Editing a helical minibinder against a Hymenobacter DUF6438 protein

The starting design is a 78-residue minibinder that lays two helices against a mostly loop-built surface of its target, a DUF6438 domain-containing protein from Hymenobacter.

Target: MKHFIWLLMLSLSLPACAQRKLPRRSKASTSLAKPAQATEPVLVFQRTPCYGTCPAYKATIFADGRVEYDGQRFVTLLGKHTLRLPVATVQGMLAEAKRIDFNSLQARYSHNTSDLPSTIITVHPVGQSAKVVSAEEDYPEKLQGYINYLKAKLDPLADTKPTE

Starting binder: SLEQKLRRLKRMKEKYLREAEGFIQKQKQMIQENPGGSPQLQQMLRRNLQVYEQAKAEGEEMYDRFIRRAEQEIQQNQ

Backbone model:
């Protein structure tokens, strides 16, 4: 999967123009402009296809809890959907990445086998550089723990029956 | 060995088809359990069934290509 270009394209969304009027009324600036962080994903989680019946999906997660979900293969929820997670859950995902020192991981853990799925994780906290890790095999225990943590929050989305 | 590879491929094909058929049957059950669902839901469920049916057919074709190639390799080495 070579779709890292999508992360860069989202960084150009600039609704920050809504900030223009705030300087003239400091007291009345309770009408807060939405932070630009809502226009950039803070976490992307992808389970890739394999030669078997591996669940494959991509979840693009925003700071406000919005999830742009794409169910690709062997998941109950197929296709593109806009879903929601609690904001606290998204904050917990970012906090857990920091706790395990996600930024210290290698970019790729693979022996270039074609019959194993990969888990691809992008962590992009507001105001920080993105870190991308592709995990196929032989990766550290702390990364396995983080993958399991994220799956516990995200695999249930892919197992949702379509209702609309 | 080439023979071990061929046996592994055949087992993988059988497993794939069985599991893909399970997804197909689950999708068919959802369609049957929602006969009064909205037209949009019914259309989506039928499209999803087609996706699973296509995934089964694509995987079957892929494994048949791998198996045929392995059989040819065995014959060429005899």
């Amino acid at each position: 999967m070579k779709h890292f270009i999508w992360l860069l394209m989202l960084s150009l969304s600039l609704p920050a123009c809504a900030q223009r009027k705030l300087p003239r009324r400091s007291k009345a600036s309770t009408s807060l402009a939405k932070p630009a962080q809502a226009t950039e994903p803070v976490l992307v989680f992808q389970r890739t296809p394999c030669y078997g019946t591996c669940p494959a999906y991509k979840a693009t997660i925003f700071a406000d809890g919005r999830v742009e979900y794409d169910g690709q293969r062997f998941v109950t929820l197929l296709g593109k959907h806009t879903l929601r997670l609690p904001v606290a859950t998204v904050q917990g995902m970012l906090a857990e990445a920091k706790r395990i020192d996600f930024n210290s991981l290698q970019a790729r853990y693979s022996h270039n086998t074609s019959d194993l799925p990969s888990t691809i994780i992008t962590v992009h906290p507001v105001g920080q550089s993105a870190k991308v890790v592709s995990a196929e095999e032989d990766y550290p225990e702390k990364l396995q723990g983080y993958i399991n943590y994220l799956k516990a929050k995200l695999d249930p989305l892919a197992d949702t029956k379509p209702t609309e | 060995s080439l023979e071990q590879k061929l046996r592994r491929l055949k087992r993988m094909k059988e497993k794939y088809l069985r599991e893909a058929e399970g997804f197909i049957q689950k999708q068919k059950q959802m369609i049957q359990e929602n006969p009064g669902g909205s037209p949009q839901l019914q259309q989506m469920l039928r499209r999803n069934l087609q996706v699973y049916e296509q995934a089964k057919a694509e995987g079957e074709e892929m494994y048949d290509r791998f198996i045929r190639r392995a059989e040819q390799e065995i014959q060429q080495n005899q």

Helix 1 of the binder meets the target's Y51 to T53 loop, F74 and K161. Helix 2 runs from the target's C-terminal tail (P162 to E164), past L78, F74 and R73, to Y51. Every structure and every change in binding here is computed, not measured. Each mutant is built on, and compared with, the best design so far, which I call the incumbent.

1. F23Q and F66K replace two binder phenylalanines: F23 in helix 1 rests on target F74, and F66 in helix 2 on target Y51. Adding the pair should make binding far weaker. No reliable pose emerges, so there are no new contacts to read. Trading two aromatic contacts for polar side chains probably costs hydrophobic burial, though the two effects can't be separated here.

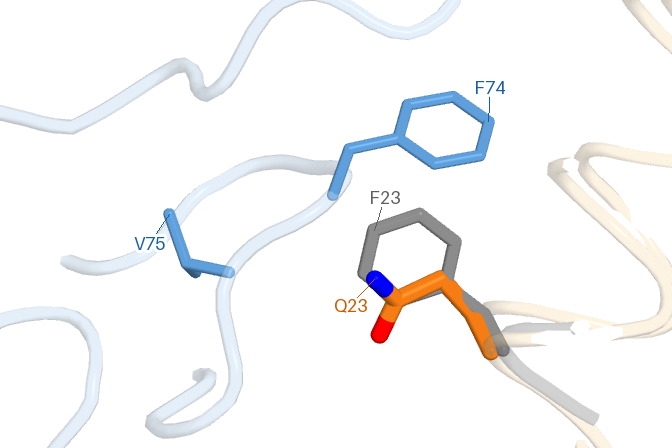
F23Q beside target F74 and V75, with the old side chain gray, the new one orange and target residues blue. Throughout, dashed lines are the polar contacts of just the one model drawn; only those that persist from model to model count as bonds in the text.

2. F23L alone changes the ring against target F74 to a smaller, still hydrophobic side chain. This mutant is predicted to interact far more weakly than the incumbent, and again has no dependable pose. Hydrophobicity by itself seems insufficient: the site probably needs the size and flat face of a ring.

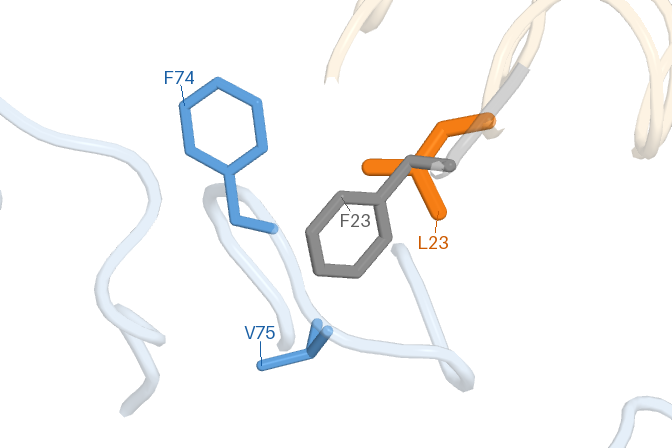
F23L with target F74 and V75.

3. E19D shortens a helix 1 glutamate that lies against target T53 and hydrogen bonds to it. In the model, this looks like a better binder, and it becomes the incumbent. D19 keeps both interactions. Binder F23, M30 and L41 gain contacts with target V75, P162 and E164 respectively, while F66 leaves Y51. The shorter acid may hold the same hydrogen bond with less flexibility and let the helices settle differently.

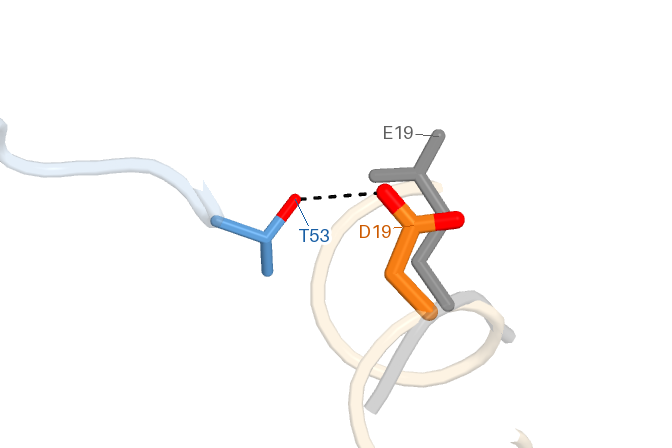
E19D by target T53, with the old binder laid onto the new pose.

4. Y16R and F66L come together. Y16, in helix 1, covers target G52, T53 and F74, whereas F66 now has no lasting target contact. Binding should be far weaker with these edits, and the complex has no trustworthy pose. Y16R is the likelier cause, since it puts a flexible, charged chain where a ring bridged two target loops, but it isn't isolated.

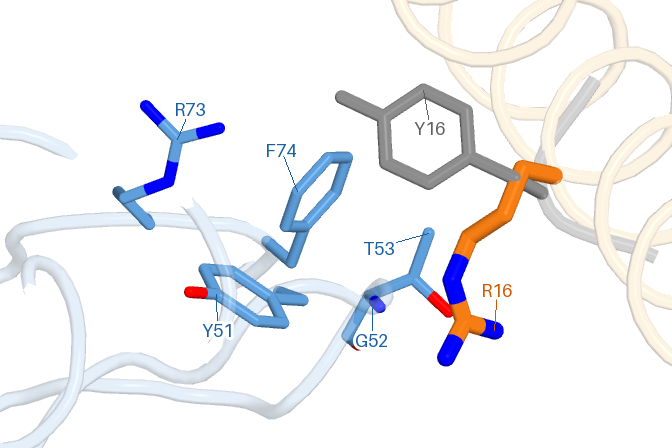
Y16R near target Y51, G52, T53 and F74, with the mutant laid onto the earlier design's pose.

5. Y16Q changes only that tyrosine over target G52, T53 and F74. The computed interaction is far weaker than the incumbent's, with no convincing pose. Losing this ring is therefore enough on its own. Neither glutamine nor arginine seems able to replace a broad aromatic face lying against the exposed backbone of a glycine and the neighbouring F74.

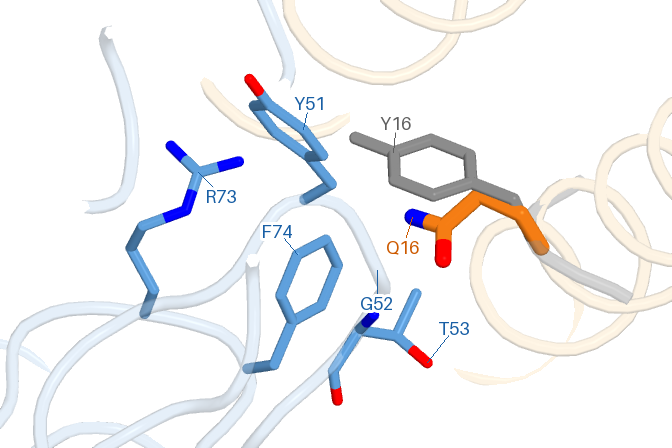
Y16Q near target Y51, G52, T53 and F74, with the mutant laid onto the earlier design's pose.

6. Y52F and Y63H alter two helix 2 tyrosines. Binder Y52 touches target F74 and L78 and hydrogen bonds to the V75 backbone; Y63 only grazes target Y51 and G52. The mutant looks like a better binder in the prediction and takes over as incumbent, carrying E19D along. F52 keeps the L78 contact and has no hydroxyl for the hydrogen bond, while H63 just brushes Y51. That hydrogen bond appears dispensable, but the contacts don't explain the gain, and neither edit can claim it alone.

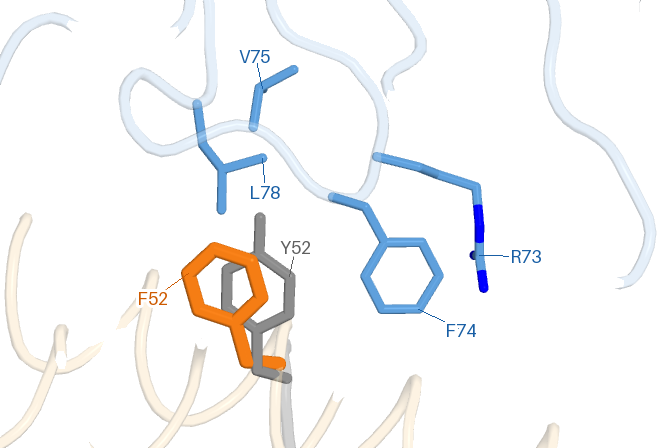
Y52F among target R73, F74, V75 and L78.

7. A55E puts an acid in place of a helix 2 alanine that touches target F74. It should make no real difference to binding, so A55 stays. E55 still touches F74 and adds a salt bridge to target R73. An exposed ion pair may only repay the cost of stripping water from the charges and ordering the side chains.

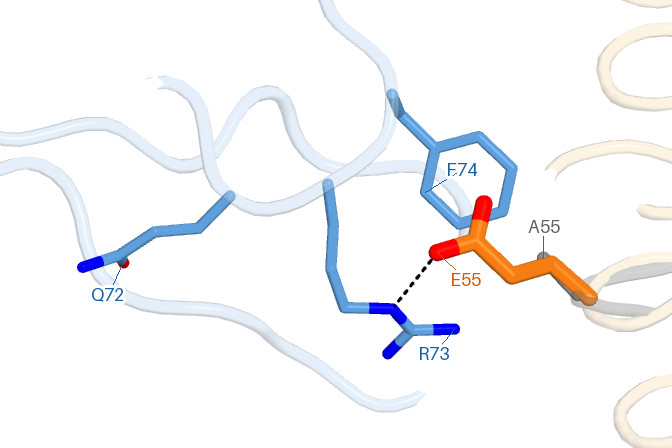
A55E near target Q72, R73 and F74, with the old binder laid onto the new pose.

8. V51Q makes a helix 2 contact with target L78 polar. The predicted interaction roughly matches the incumbent's, and the edit is not kept. Q51 still leans on L78. Elsewhere, binder E58 pairs with target R73 and binder K26 loses its packing on target T76. The position is probably exposed enough that glutamine's methylenes can stand in for valine.

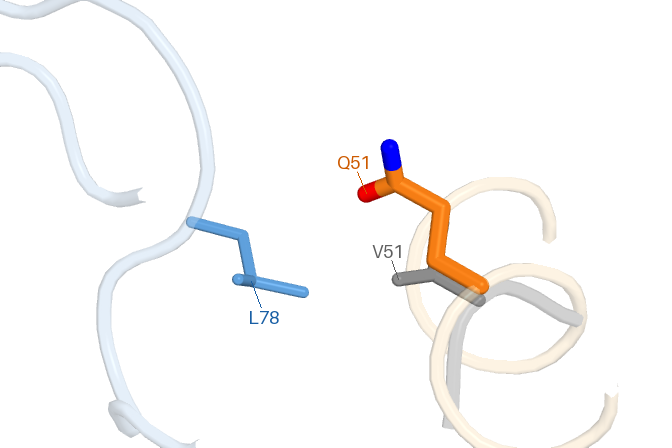
V51Q next to target L78.

9. F23K and F52V remove the binder's ring against target F74 and V75 and its ring against L78. This is modelled as a far worse binder. K23 and V52 both touch F74, but their positions lose V75 and L78. The D19 hydrogen bond to target T53 also goes, as do binder K26's packing on T76 and M30's on K161, although E58 gains the R73 salt bridge. The result fits the earlier sensitivity of position 23 and leaves the share of F52V unknown.

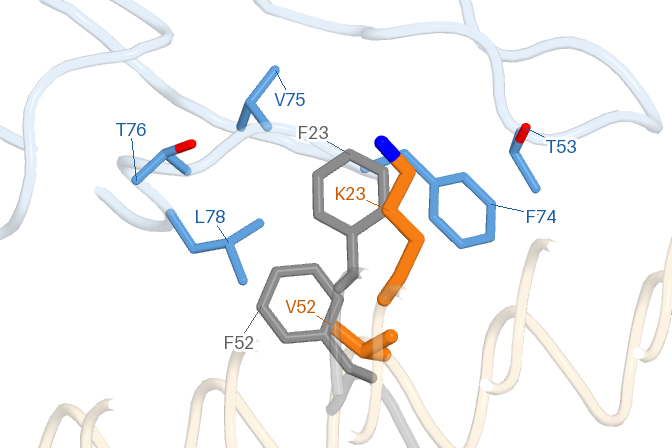
F23K and F52V with target T53, F74, V75, T76 and L78.

10. Q40E adds a charge at a helix 2 position with no consistent target contact. Binding is expected to stay about the same, and the incumbent stands. E40 doesn't engage the target either, which is the likely reason the charge matters so little.

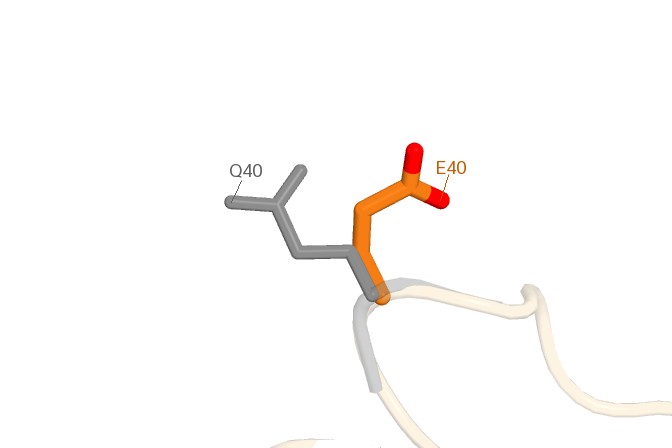
Q40E, with no target residue close enough to be drawn.

11. K26M removes a helix 1 charge. K26 lies against target T76, hydrogen bonds to it, and forms a salt bridge with target D159. The computed interaction is about as strong as the incumbent's, so K26 remains. M26 keeps only the packing on T76, and binder F52 picks up target F74. The lysine's polar bonds seem to bring little net benefit, perhaps because water competes for them.

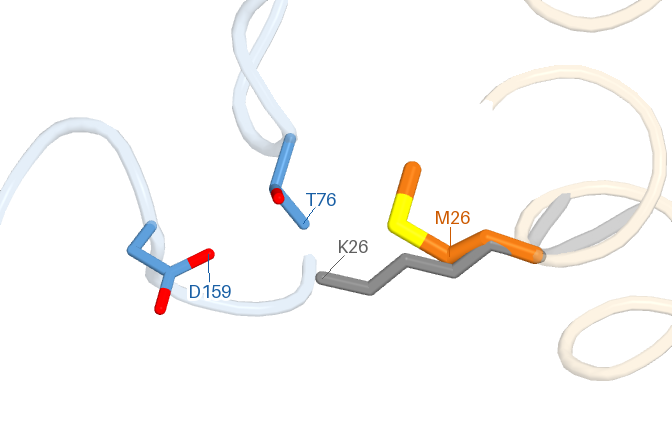
K26M near target T76 and D159.

12. K26R and A55F enlarge both the binder's lysine at target T76 and D159 and its alanine at F74. The mutant looks neither better nor worse in the prediction and is set aside. R26 makes no stable target contact, while F55 lies on R73 and F74. A loss and a gain could be cancelling, but the single edits at 26 and 55 also suggest that both positions are simply tolerant.

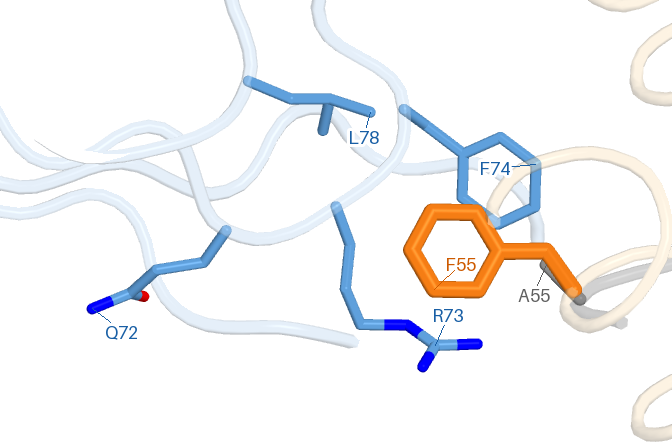
A55F with target Q72, R73, F74 and L78.

13. M44F swaps a flexible helix 2 side chain, which rests on target P162, for a rigid ring. This should weaken binding. F44 still touches P162, and binder K26 loses its packing on target T76. That loss also came with V51Q at no apparent cost, so the contacts explain little. Methionine may just mould to the tail more easily.

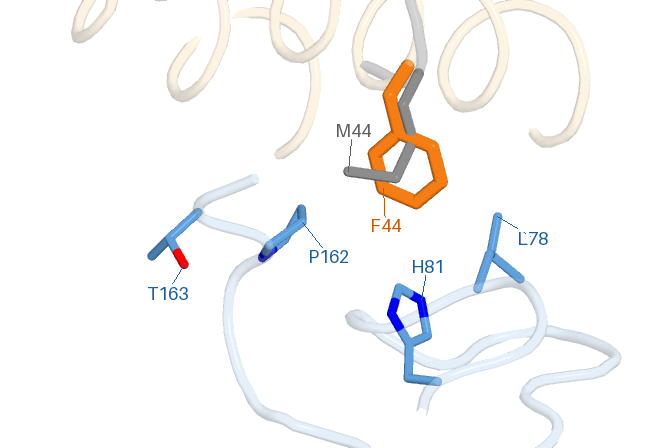
M44F among target L78, H81, P162 and T163.

14. L41M and F52I edit two helix 2 residues: L41 lies on target T163 and E164, and F52 on L78. The predicted interaction is far weaker than the incumbent's. M41 keeps both tail contacts, and I52 touches F74 and L78. Binder A20 gains F74 and E58 gains R73, but helix 1 loses D19's hydrogen bond to T53, F23's contact with V75 and K26's packing on T76. Similar losses accompanied F52V, so I suspect a beta-branched residue at 52 unsettles the pose, though neither mutant isolates it.

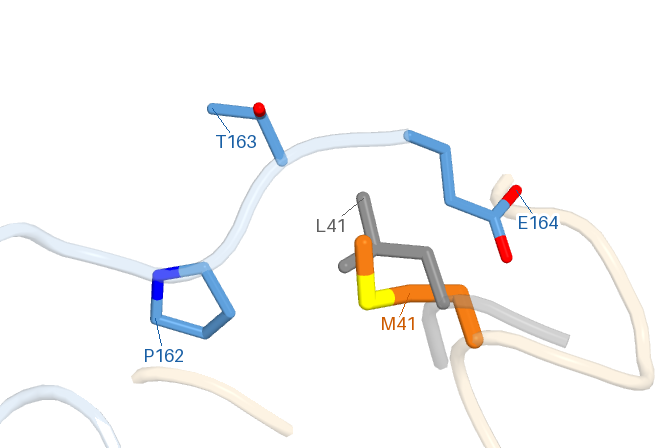
L41M against target P162, T163 and E164.

15. L41V shortens the leucine on target T163 and E164. It is modelled as about as good a binder as the incumbent, which keeps L41. V41 reaches both tail residues, and binder L45 gains a contact with target P162. Valine apparently offers enough nonpolar surface here.

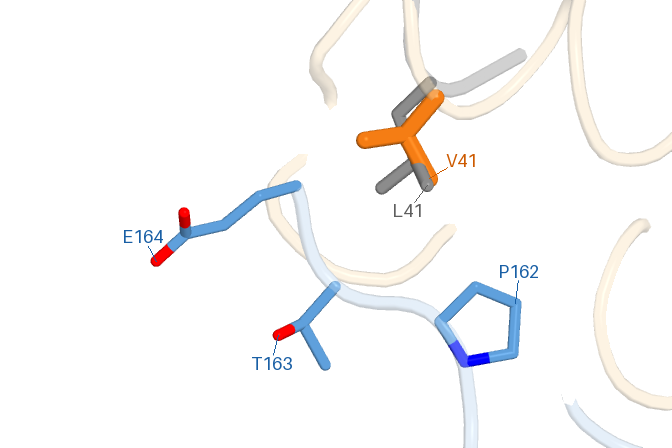
L41V against target P162, T163 and E164.

16. N48M and Q50K both sit in helix 2, where N48 touches target L78 and Q50 has no regular partner. Together they should make binding far weaker. The binder adopts a different pose, with M48 on target D115 and L116 and K50 still unengaged. The longer methionine may not fit beside L78, but the added charge can't be ruled out.

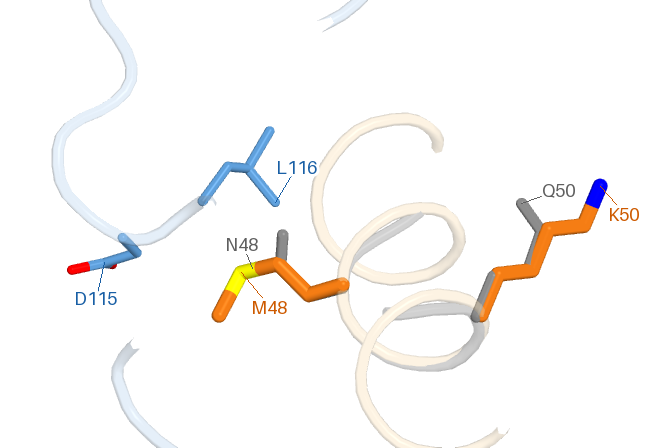
N48M and Q50K with target D115 and L116, the old binder laid onto the new pose.

17. L41A cuts the leucine on target T163 and E164 back to a methyl group. The computed interaction is weaker than the incumbent's. A41 touches only T163. Binder L45 gains P162 and F52 gains F74, while F23 loses V75 and K26 its packing on T76. Since valine is tolerated, alanine is probably just too small to support the tail.

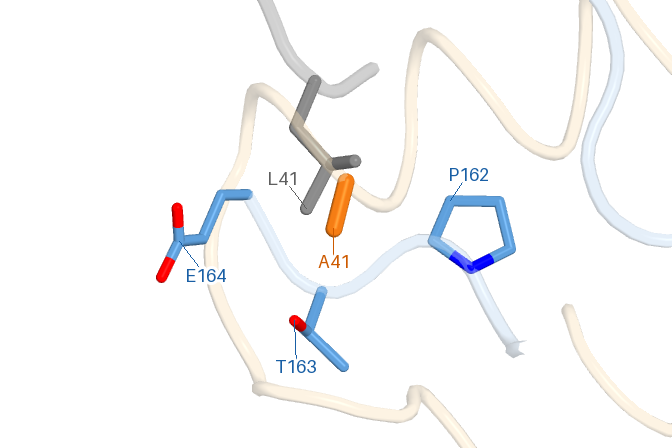
L41A against target P162, T163 and E164.

The best design overall is mutant 6, carrying E19D, Y52F and Y63H. It is predicted to bind far better than the start, with a confidently modelled interface.

Final binder: SLEQKLRRLKRMKEKYLRDAEGFIQKQKQMIQENPGGSPQLQQMLRRNLQVFEQAKAEGEEMHDRFIRRAEQEIQQNQ

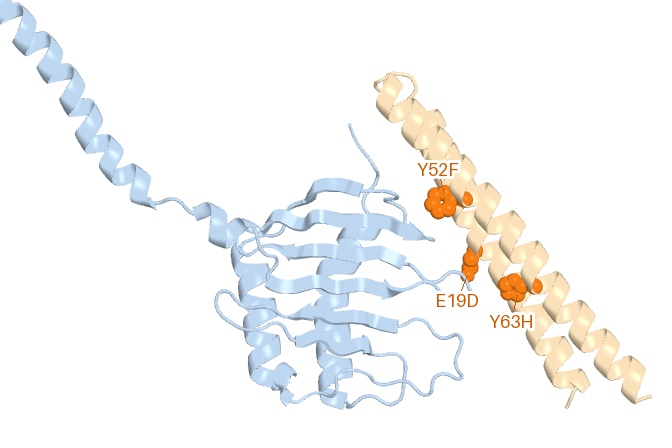
The whole final complex, with the target pale blue, the binder pale orange and the side chains that differ from the start as orange spheres.

For this target, the predictions favor aromatic coverage of the loops around F74: binder Y16 over target G52, T53 and F74, and binder F23 against F74 and V75. Avoid polar replacements at either position, and even leucine at 23. Next to them, aspartate is preferred to glutamate at binder 19, facing target T53.

Near target L78, the models favor keeping a ring at binder 52 and asparagine at 48, with H63 retained alongside F52, though all of this rests on paired edits. Along the target's tail, they favor leucine or valine over alanine at binder 41, and methionine over phenylalanine at 44. Binder positions 26, 40, 51 and 55 tolerate the changes tried, and salt bridges to target R73 or D159 show no clear predicted benefit, so don't give up aromatic packing to get them.